The target was pyrroloquinoline quinone biosynthesis protein PqqC from bacteria.

Target sequence: MANTELLARIDAAIAEKSLLKHPFYQGWQAGKLSREALQLYAAQYYRHVEAFPKHLRVLAARTEGPLQGLIRENLAEEENLEGSHPKLWRDFAAAVGVGEDDITCCPALPGTQAVVQTFREICGDRPVAEAVAALYAYEAQVPEIATTKIDGLKNFYGVTQSEGLAYFTVHEEADKAHRAAWRGWLEEHADGNEEEILATTNEVLDALWGALDAVHCEKQEVRM

Starting nanobody (VHH), numbered sequentially along the chain: EVQLQASGGGFVQPGGSLRLSCAASGSTFNVFVVGWFRQAPGKEREFVSAIATFGSDISYYADSVKGRFTISRDNSKNTVYLQMNSLRAEDTATYYCAPVGPGRPSSEYDYWGQGTQVTVSS

Structure prediction before any mutation:
Amino acid sequence: MANTELLARIDAAIAEKSLLKHPFYQGWQAGKLSREALQLYAAQYYRHVEAFPKHLRVLAARTEGPLQGLIRENLAEEENLEGSHPKLWRDFAAAVGVGEDDITCCPALPGTQAVVQTFREICGDRPVAEAVAALYAYEAQVPEIATTKIDGLKNFYGVTQSEGLAYFTVHEEADKAHRAAWRGWLEEHADGNEEEILATTNEVLDALWGALDAVHCEKQEVRM
Amino acid sequence: EVQLQASGGGFVQPGGSLRLSCAASGSTFNVFVVGWFRQAPGKEREFVSAIATFGSDISYYADSVKGRFTISRDNSKNTVYLQMNSLRAEDTATYYCAPVGPGRPSSEYDYWGQGTQVTVSS
Repeated sequence: MANTELLARIDAAIAEKSLLKHPFYQGWQAGKLSREALQLYAAQYYRHVEAFPKHLRVLAARTEGPLQGLIRENLAEEENLEGSHPKLWRDFAAAVGVGEDDITCCPALPGTQAVVQTFREICGDRPVAEAVAALYAYEAQVPEIATTKIDGLKNFYGVTQSEGLAYFTVHEEADKAHRAAWRGWLEEHADGNEEEILATTNEVLDALWGALDAVHCEKQEVRM
Repeated sequence: EVQLQASGGGFVQPGGSLRLSCAASGSTFNVFVVGWFRQAPGKEREFVSAIATFGSDISYYADSVKGRFTISRDNSKNTVYLQMNSLRAEDTATYYCAPVGPGRPSSEYDYWGQGTQVTVSS
């Protein structure tokens, strides 16, 4: 079986359901996202950011050998830098007017809960090839998303200091290496049911879209 | 909707070369990956190679053709090429080009045309 065709299908799924096509990010890119929508996003998406290292830790605990090494390197990036990645997100949140109390007092929307639960289930309970495909589907997009966010924050929302941008500048570079590592593993070692791997890939892409849907609403008009 | 047309097949001796073309017309807006597939009589259609229609030169090769076939793209002509070198008898097949998507490869696409015949024979 040629894992190369599987990768082509995964890449096609990512392109089809690219997060940058979502009206939320289109509004961010055009400067049409309201400050209130940006603030809600900062508070809500923090739950995904905080959970992501936990998902990696769970996956690492149930793997071994070279794959465990790749997962631990990714986890070290998430935790090793001056200021953990959740801390860097909180710096971004503060830069757009969302303090620690606002994050903790704001109830999680169903779409926010769903994306966290989806990754938790995939990393904790699904076959390893499906978990790596899900991580790839997310992280493969992050460098370009990070660039878009940095540009929008600088151009339209007055966030120009490195402290408020650090989360995105770190991910803009680091996730190029992360997507290459996940891709290489999938090409060389993915096994199991190809249709289930693609179904899980689509499930995580849908959950990520759903998290954006949750913070994007018609009365905010960010799709305009 | 996109229309993909494969051409460039022919007869060639073992060890020879051919270049196939896949010309796109119509709307290519939602075509992100273009693939080459082949089918020999009595066999199932199989994946040969693919290339992303966007950005970087991301290409994909089946193990059976890696190192012998090279896929490429000319954006100005909306055409994908498959350079086939060191051809073998087992490469004899009808070659098709089609969009590659996350769904079922052969049943998800109505773009399968007549294809182009490649025959490798002494």

All structures and effects on binding described here were predicted by computation, not measured.

## Trial 1: P102->D

Binder P102, in CDR3, lay against target A12 and A13 and made a backbone hydrogen bond to target R9. P102->D decreased predicted affinity sharply, leaving the starting design as the incumbent. The variant could not be placed reliably on the target. A carboxylate was probably ill-suited to this small nonpolar patch near target E16.

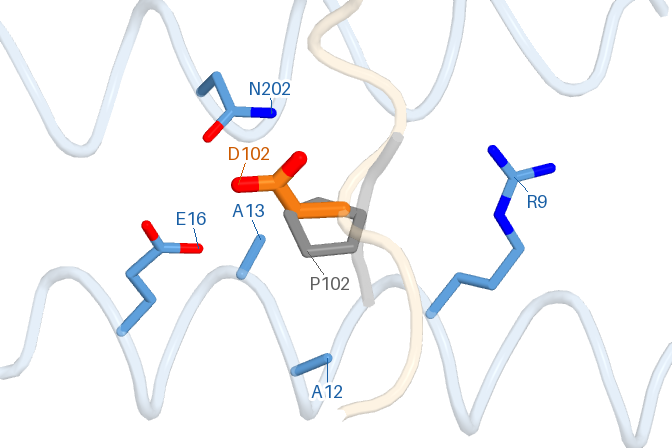
P102->D is shown with the old side chain in gray, the new one in orange, and target R9, A12, A13, E16 and N202 in blue. Each close-up shows one of several predicted models, with close polar atoms joined by dashes; the text goes by what most predictions agree on, which may be fewer bonds.

## Trial 2: G55->F

Binder G55, in CDR2, had no persistent contact with the target. Predicted affinity increased with G55->F, and the variant became the incumbent. The new ring rested on target A140, while binder P102 gained contact with target E16. The phenylalanine likely buried helical surface that glycine could not reach.

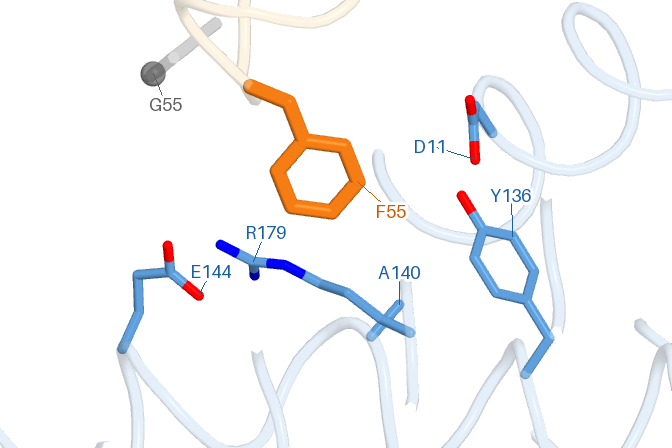
G55->F is shown near target D11, Y136, A140, E144 and R179, with the old binder superposed on the new pose.

## Trial 3: P102->M

In the incumbent, binder P102 touched target A12, A13 and E16 and retained its backbone hydrogen bond to R9. P102->M caused a large decrease in predicted affinity and was discarded. No dependable binding geometry emerged. Since an uncharged residue fared as aspartate had, limited space or loss of proline's rigidity seemed a better explanation than charge alone.

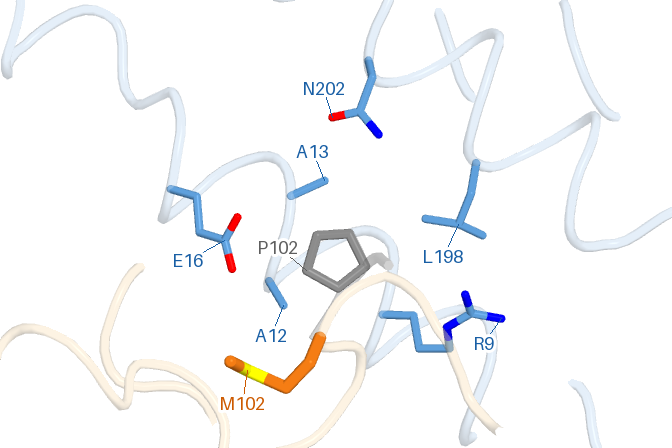
P102->M is overlaid on the earlier design's pose, beside target R9, A12, A13, E16, L198 and N202.

## Trial 4: I58->T + G103->N

Binder I58, in CDR2, contacted target R183, and binder G103, in CDR3, grazed target R9 and E195. Together, I58->T + G103->N decreased predicted affinity, and the incumbent stood. T58 still met R183, while N103 only brushed target R9, E195 and N202. Binder F55 gained contact with target I14, but binder G101 and R104 lost their backbone hydrogen bonds to R9. Replacing the flexible glycine may have distorted CDR3, although neither mutation was tested alone.

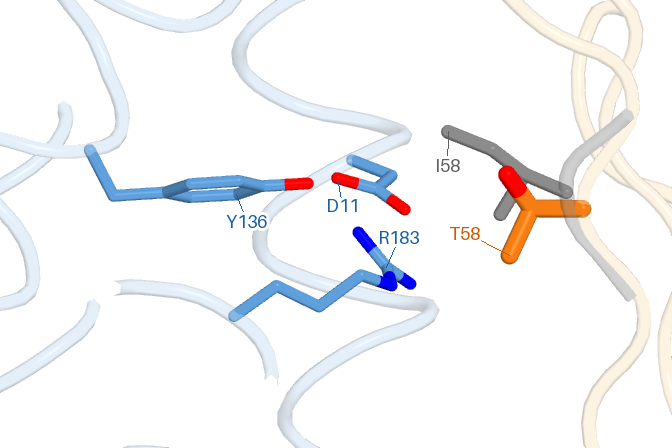
I58->T is shown with target D11, Y136 and R183.

## Trial 5: S106->K

Binder S106, in CDR3, formed both backbone and side-chain hydrogen bonds with target E5. Predicted affinity decreased greatly with S106->K, which was not kept. A salt bridge to E5 replaced those bonds, and binder P105 lost its contact with target R9. The short serine probably held the loop close to the helix in a way that lysine could not, despite its complementary charge.

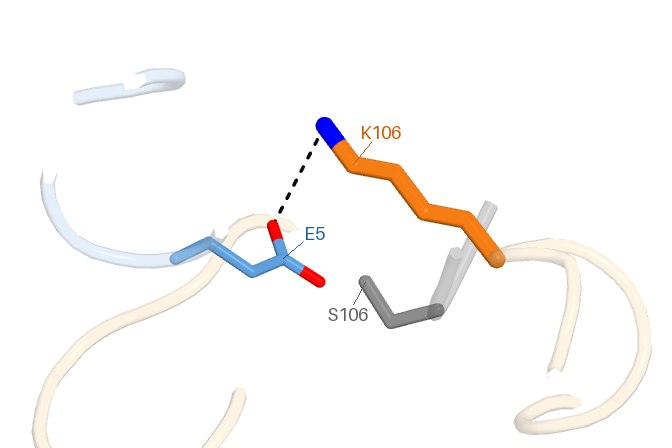
S106->K is shown beside target E5.

## Trial 6: P105->D

Binder P105, in CDR3, rested against target R9. P105->D produced a steep decrease in predicted affinity, so proline was retained. The aspartate sat near the negatively charged target E195, and binder S106 lost a hydrogen bond to target E5. Charge repulsion and a loosened loop may both have contributed.

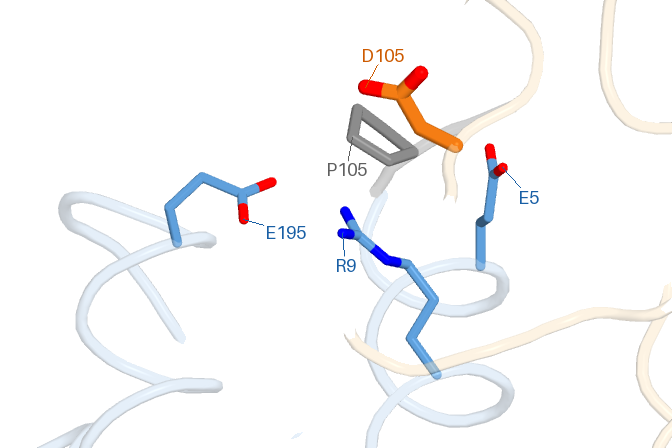
P105->D is shown with target E5, R9 and E195.

## Trial 7: I58->T + G101->L

Binder I58 lay against target R183, and binder G101, in CDR3, made a backbone hydrogen bond to target R9. With I58->T + G101->L, predicted affinity increased, and both mutations joined G55->F in the incumbent.

T58 kept the R183 contact, whereas L101 only skimmed R9. Elsewhere, binder V33 gained contacts with target A8 and D11, and binder A52 with D11. The nanobody may therefore have settled more closely against this helix. I58->T had also been present in the unfavorable trial 4, suggesting that its accompanying mutation mattered, but neither change could be credited separately.

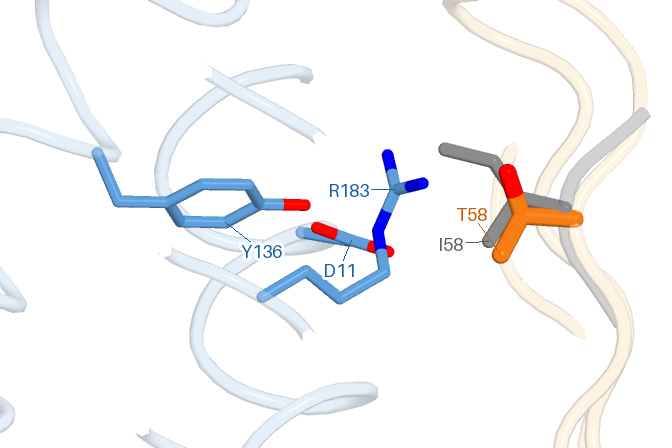
I58->T is shown among target D11, Y136 and R183.

## Trial 8: V100->I + P102->G

In CDR3, binder V100 contacted target A8 and R9, while binder P102 covered target A12 and A13 and hydrogen-bonded to R9 through the backbone. V100->I + P102->G left predicted affinity essentially unchanged, and the pair was not adopted.

I100 preserved the valine's contacts, and G102 made backbone hydrogen bonds to target R9 and E16 without covering the alanines. Binder P105 gained contact with target E195, but binder F55 lost target I14 and binder S106 lost its backbone bond to target E5. Gains and losses may have balanced. Tolerance of glycine, at least in this pairing, was consistent with position 102 having room only for a compact residue.

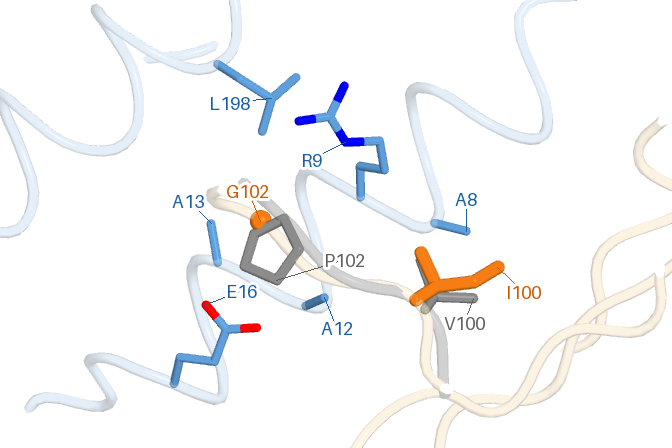
V100->I + P102->G is shown with target A8, R9, A12, A13, E16 and L198.

## Trial 9: A50->V + R104->Y

Binder A50, in CDR2, made marginal contact with target A8, as did binder R104, in CDR3, with target R9. A large decrease in predicted affinity followed A50->V + R104->Y, and neither was carried forward. Y104 remained at the fringe of R9. V50 packed against A8, but binder V33 and Y60 both lost that contact. The larger valine may have wedged these neighbors away, though an effect of the tyrosine could not be excluded.

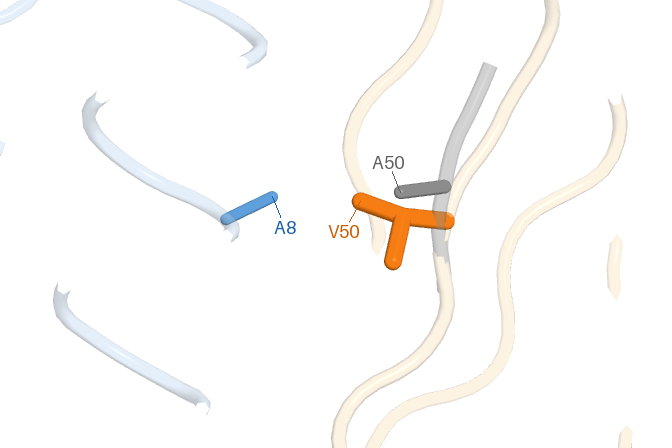
A50->V is shown next to target A8.

## Trial 10: F55->H + P105->L

In the incumbent, binder F55 sat against target I14, A140 and R179, and binder P105 against target R9. F55->H + P105->L strongly decreased predicted affinity and was rejected. H55 contacted target E144 and R179, hydrogen-bonding to the latter, but no longer met I14 or A140. L105 still touched R9, while binder V33 lost target A8. Either weaker nonpolar packing at position 55 or loss of the proline's constraint could have been responsible.

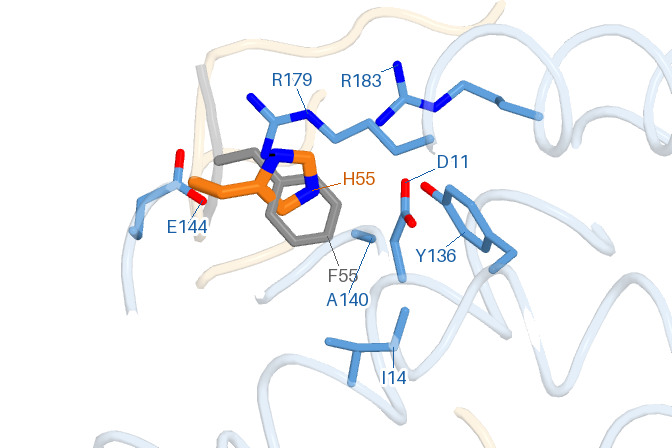
F55->H is shown with target D11, I14, Y136, A140, E144, R179 and R183.

## Trial 11: F55->G

The reversion F55->G removed the binder ring that contacted target I14, A140 and R179. Predicted affinity decreased sharply, and phenylalanine stayed. Glycine made no lasting contact, and binder V33, A52 and T58 lost their contacts with target A8, D11 and R183, respectively. Together with trial 2, this suggested that F55 both supplied its own packing and steadied the surrounding interface.

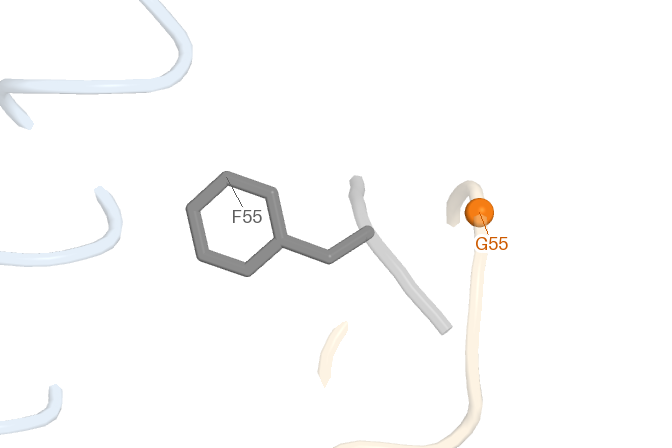
F55->G is shown with the old binder superposed on the new pose and no target residue near enough to draw.

## Trial 12: F32->L

Binder F32, in CDR1, touched target A15. Predicted affinity was about the same after F32->L, and the incumbent was retained. Leucine formed no consistent target contact, implying that the ring's contact with A15 contributed little.

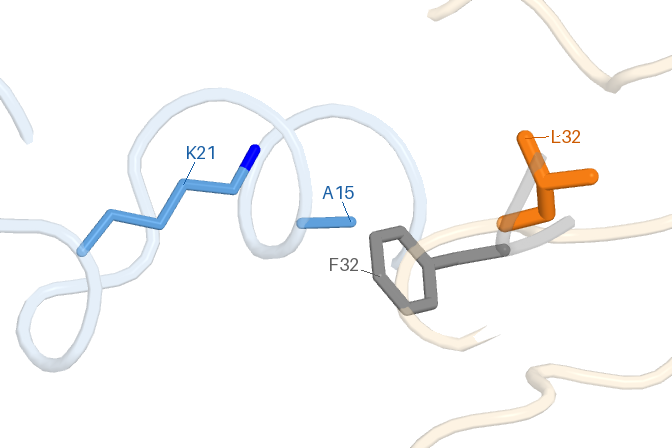
F32->L is shown with target A15 and K21.

## Trial 13: F55->K

F55->K placed a flexible, positively charged side chain where the binder's ring had met target I14, A140 and R179. The result was a large decrease in predicted affinity, and the mutation was dropped. The modelled complex was too uncertain to assign contacts. Although acidic target residues lay nearby, lysine probably could not replace the ring's broad nonpolar face, and R179 may have repelled it.

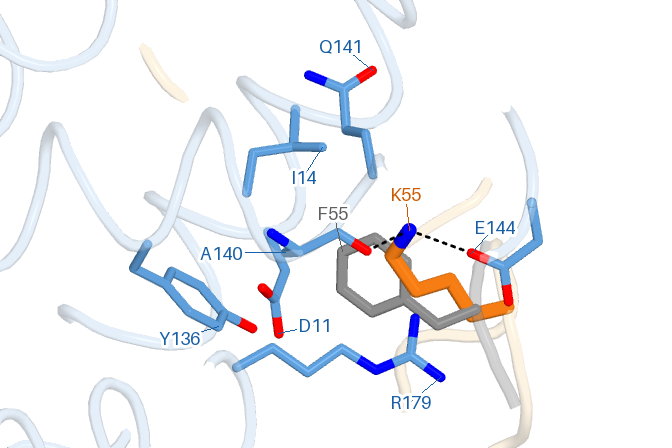
F55->K is shown with target D11, I14, Y136, A140, Q141, E144 and R179.

## Trial 14: V33->L

Binder V33, in CDR1, fitted against target A8, D11 and A12. V33->L greatly decreased predicted affinity, and valine was kept. No trustworthy placement was obtained, so contacts could not explain the result. Leucine is similarly nonpolar but longer, and may have been too large for a position so close to the helix.

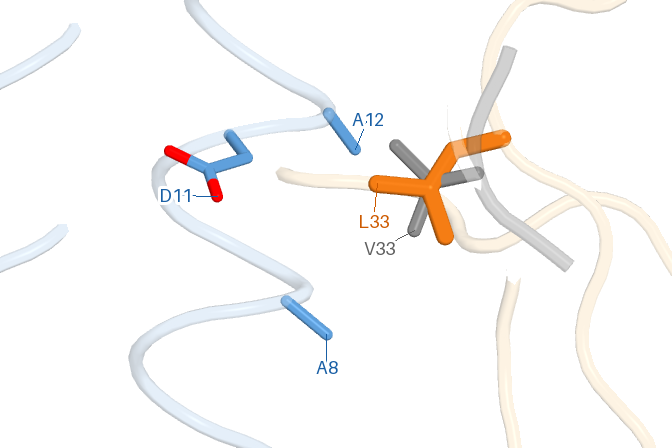
V33->L is shown beside target A8, D11 and A12.

## Final design and target preferences

The best design was that of trial 7, carrying G55->F + I58->T + G101->L. Its predicted affinity was greatly increased over the start, and its interface was modelled with confidence.

Final sequence: EVQLQASGGGFVQPGGSLRLSCAASGSTFNVFVVGWFRQAPGKEREFVSAIATFFSDTSYYADSVKGRFTISRDNSKNTVYLQMNSLRAEDTATYYCAPVLPGRPSSEYDYWGQGTQVTVSS

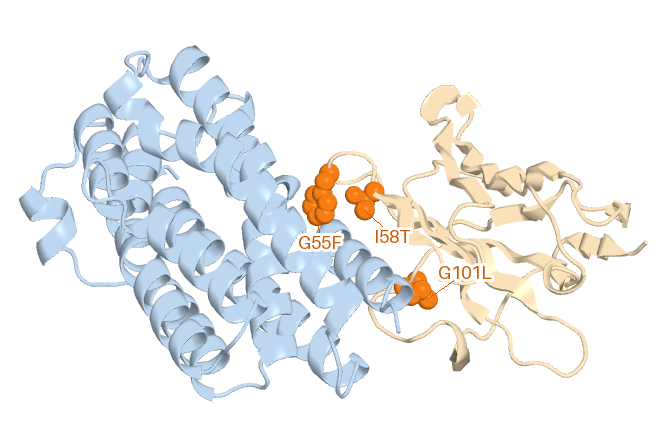
The whole final complex is shown with the target in pale blue, the binder in pale orange, and the side chains from G55->F + I58->T + G101->L as orange spheres.

The predictions favored a close fit along the target's alanine-rich N-terminal helix. Compact binder side chains suited this surface: V33 at target A8, D11 and A12, V100 at A8 and R9, P102 at A12 and A13, and P105 at R9. Binder S106 supplied short hydrogen-bonding groups for target E5. Binder F47, F54 and Y60 added aromatic packing, with Y60 also hydrogen-bonding to target D11, and binder K66 formed a salt bridge with target E187, although these residues were never varied.

The clearest preference was for a nonpolar aromatic ring at binder position 55, spanning target I14, A140 and R179. Binder T58 and L101 were favored as a pair, while position 32 tolerated leucine. The predictions argued against glycine or lysine at binder position 55, a longer side chain at 33, aspartate or methionine at 102, an acid at 105 near target E195, and trading the hydrogen bonds of S106 for a lysine salt bridge.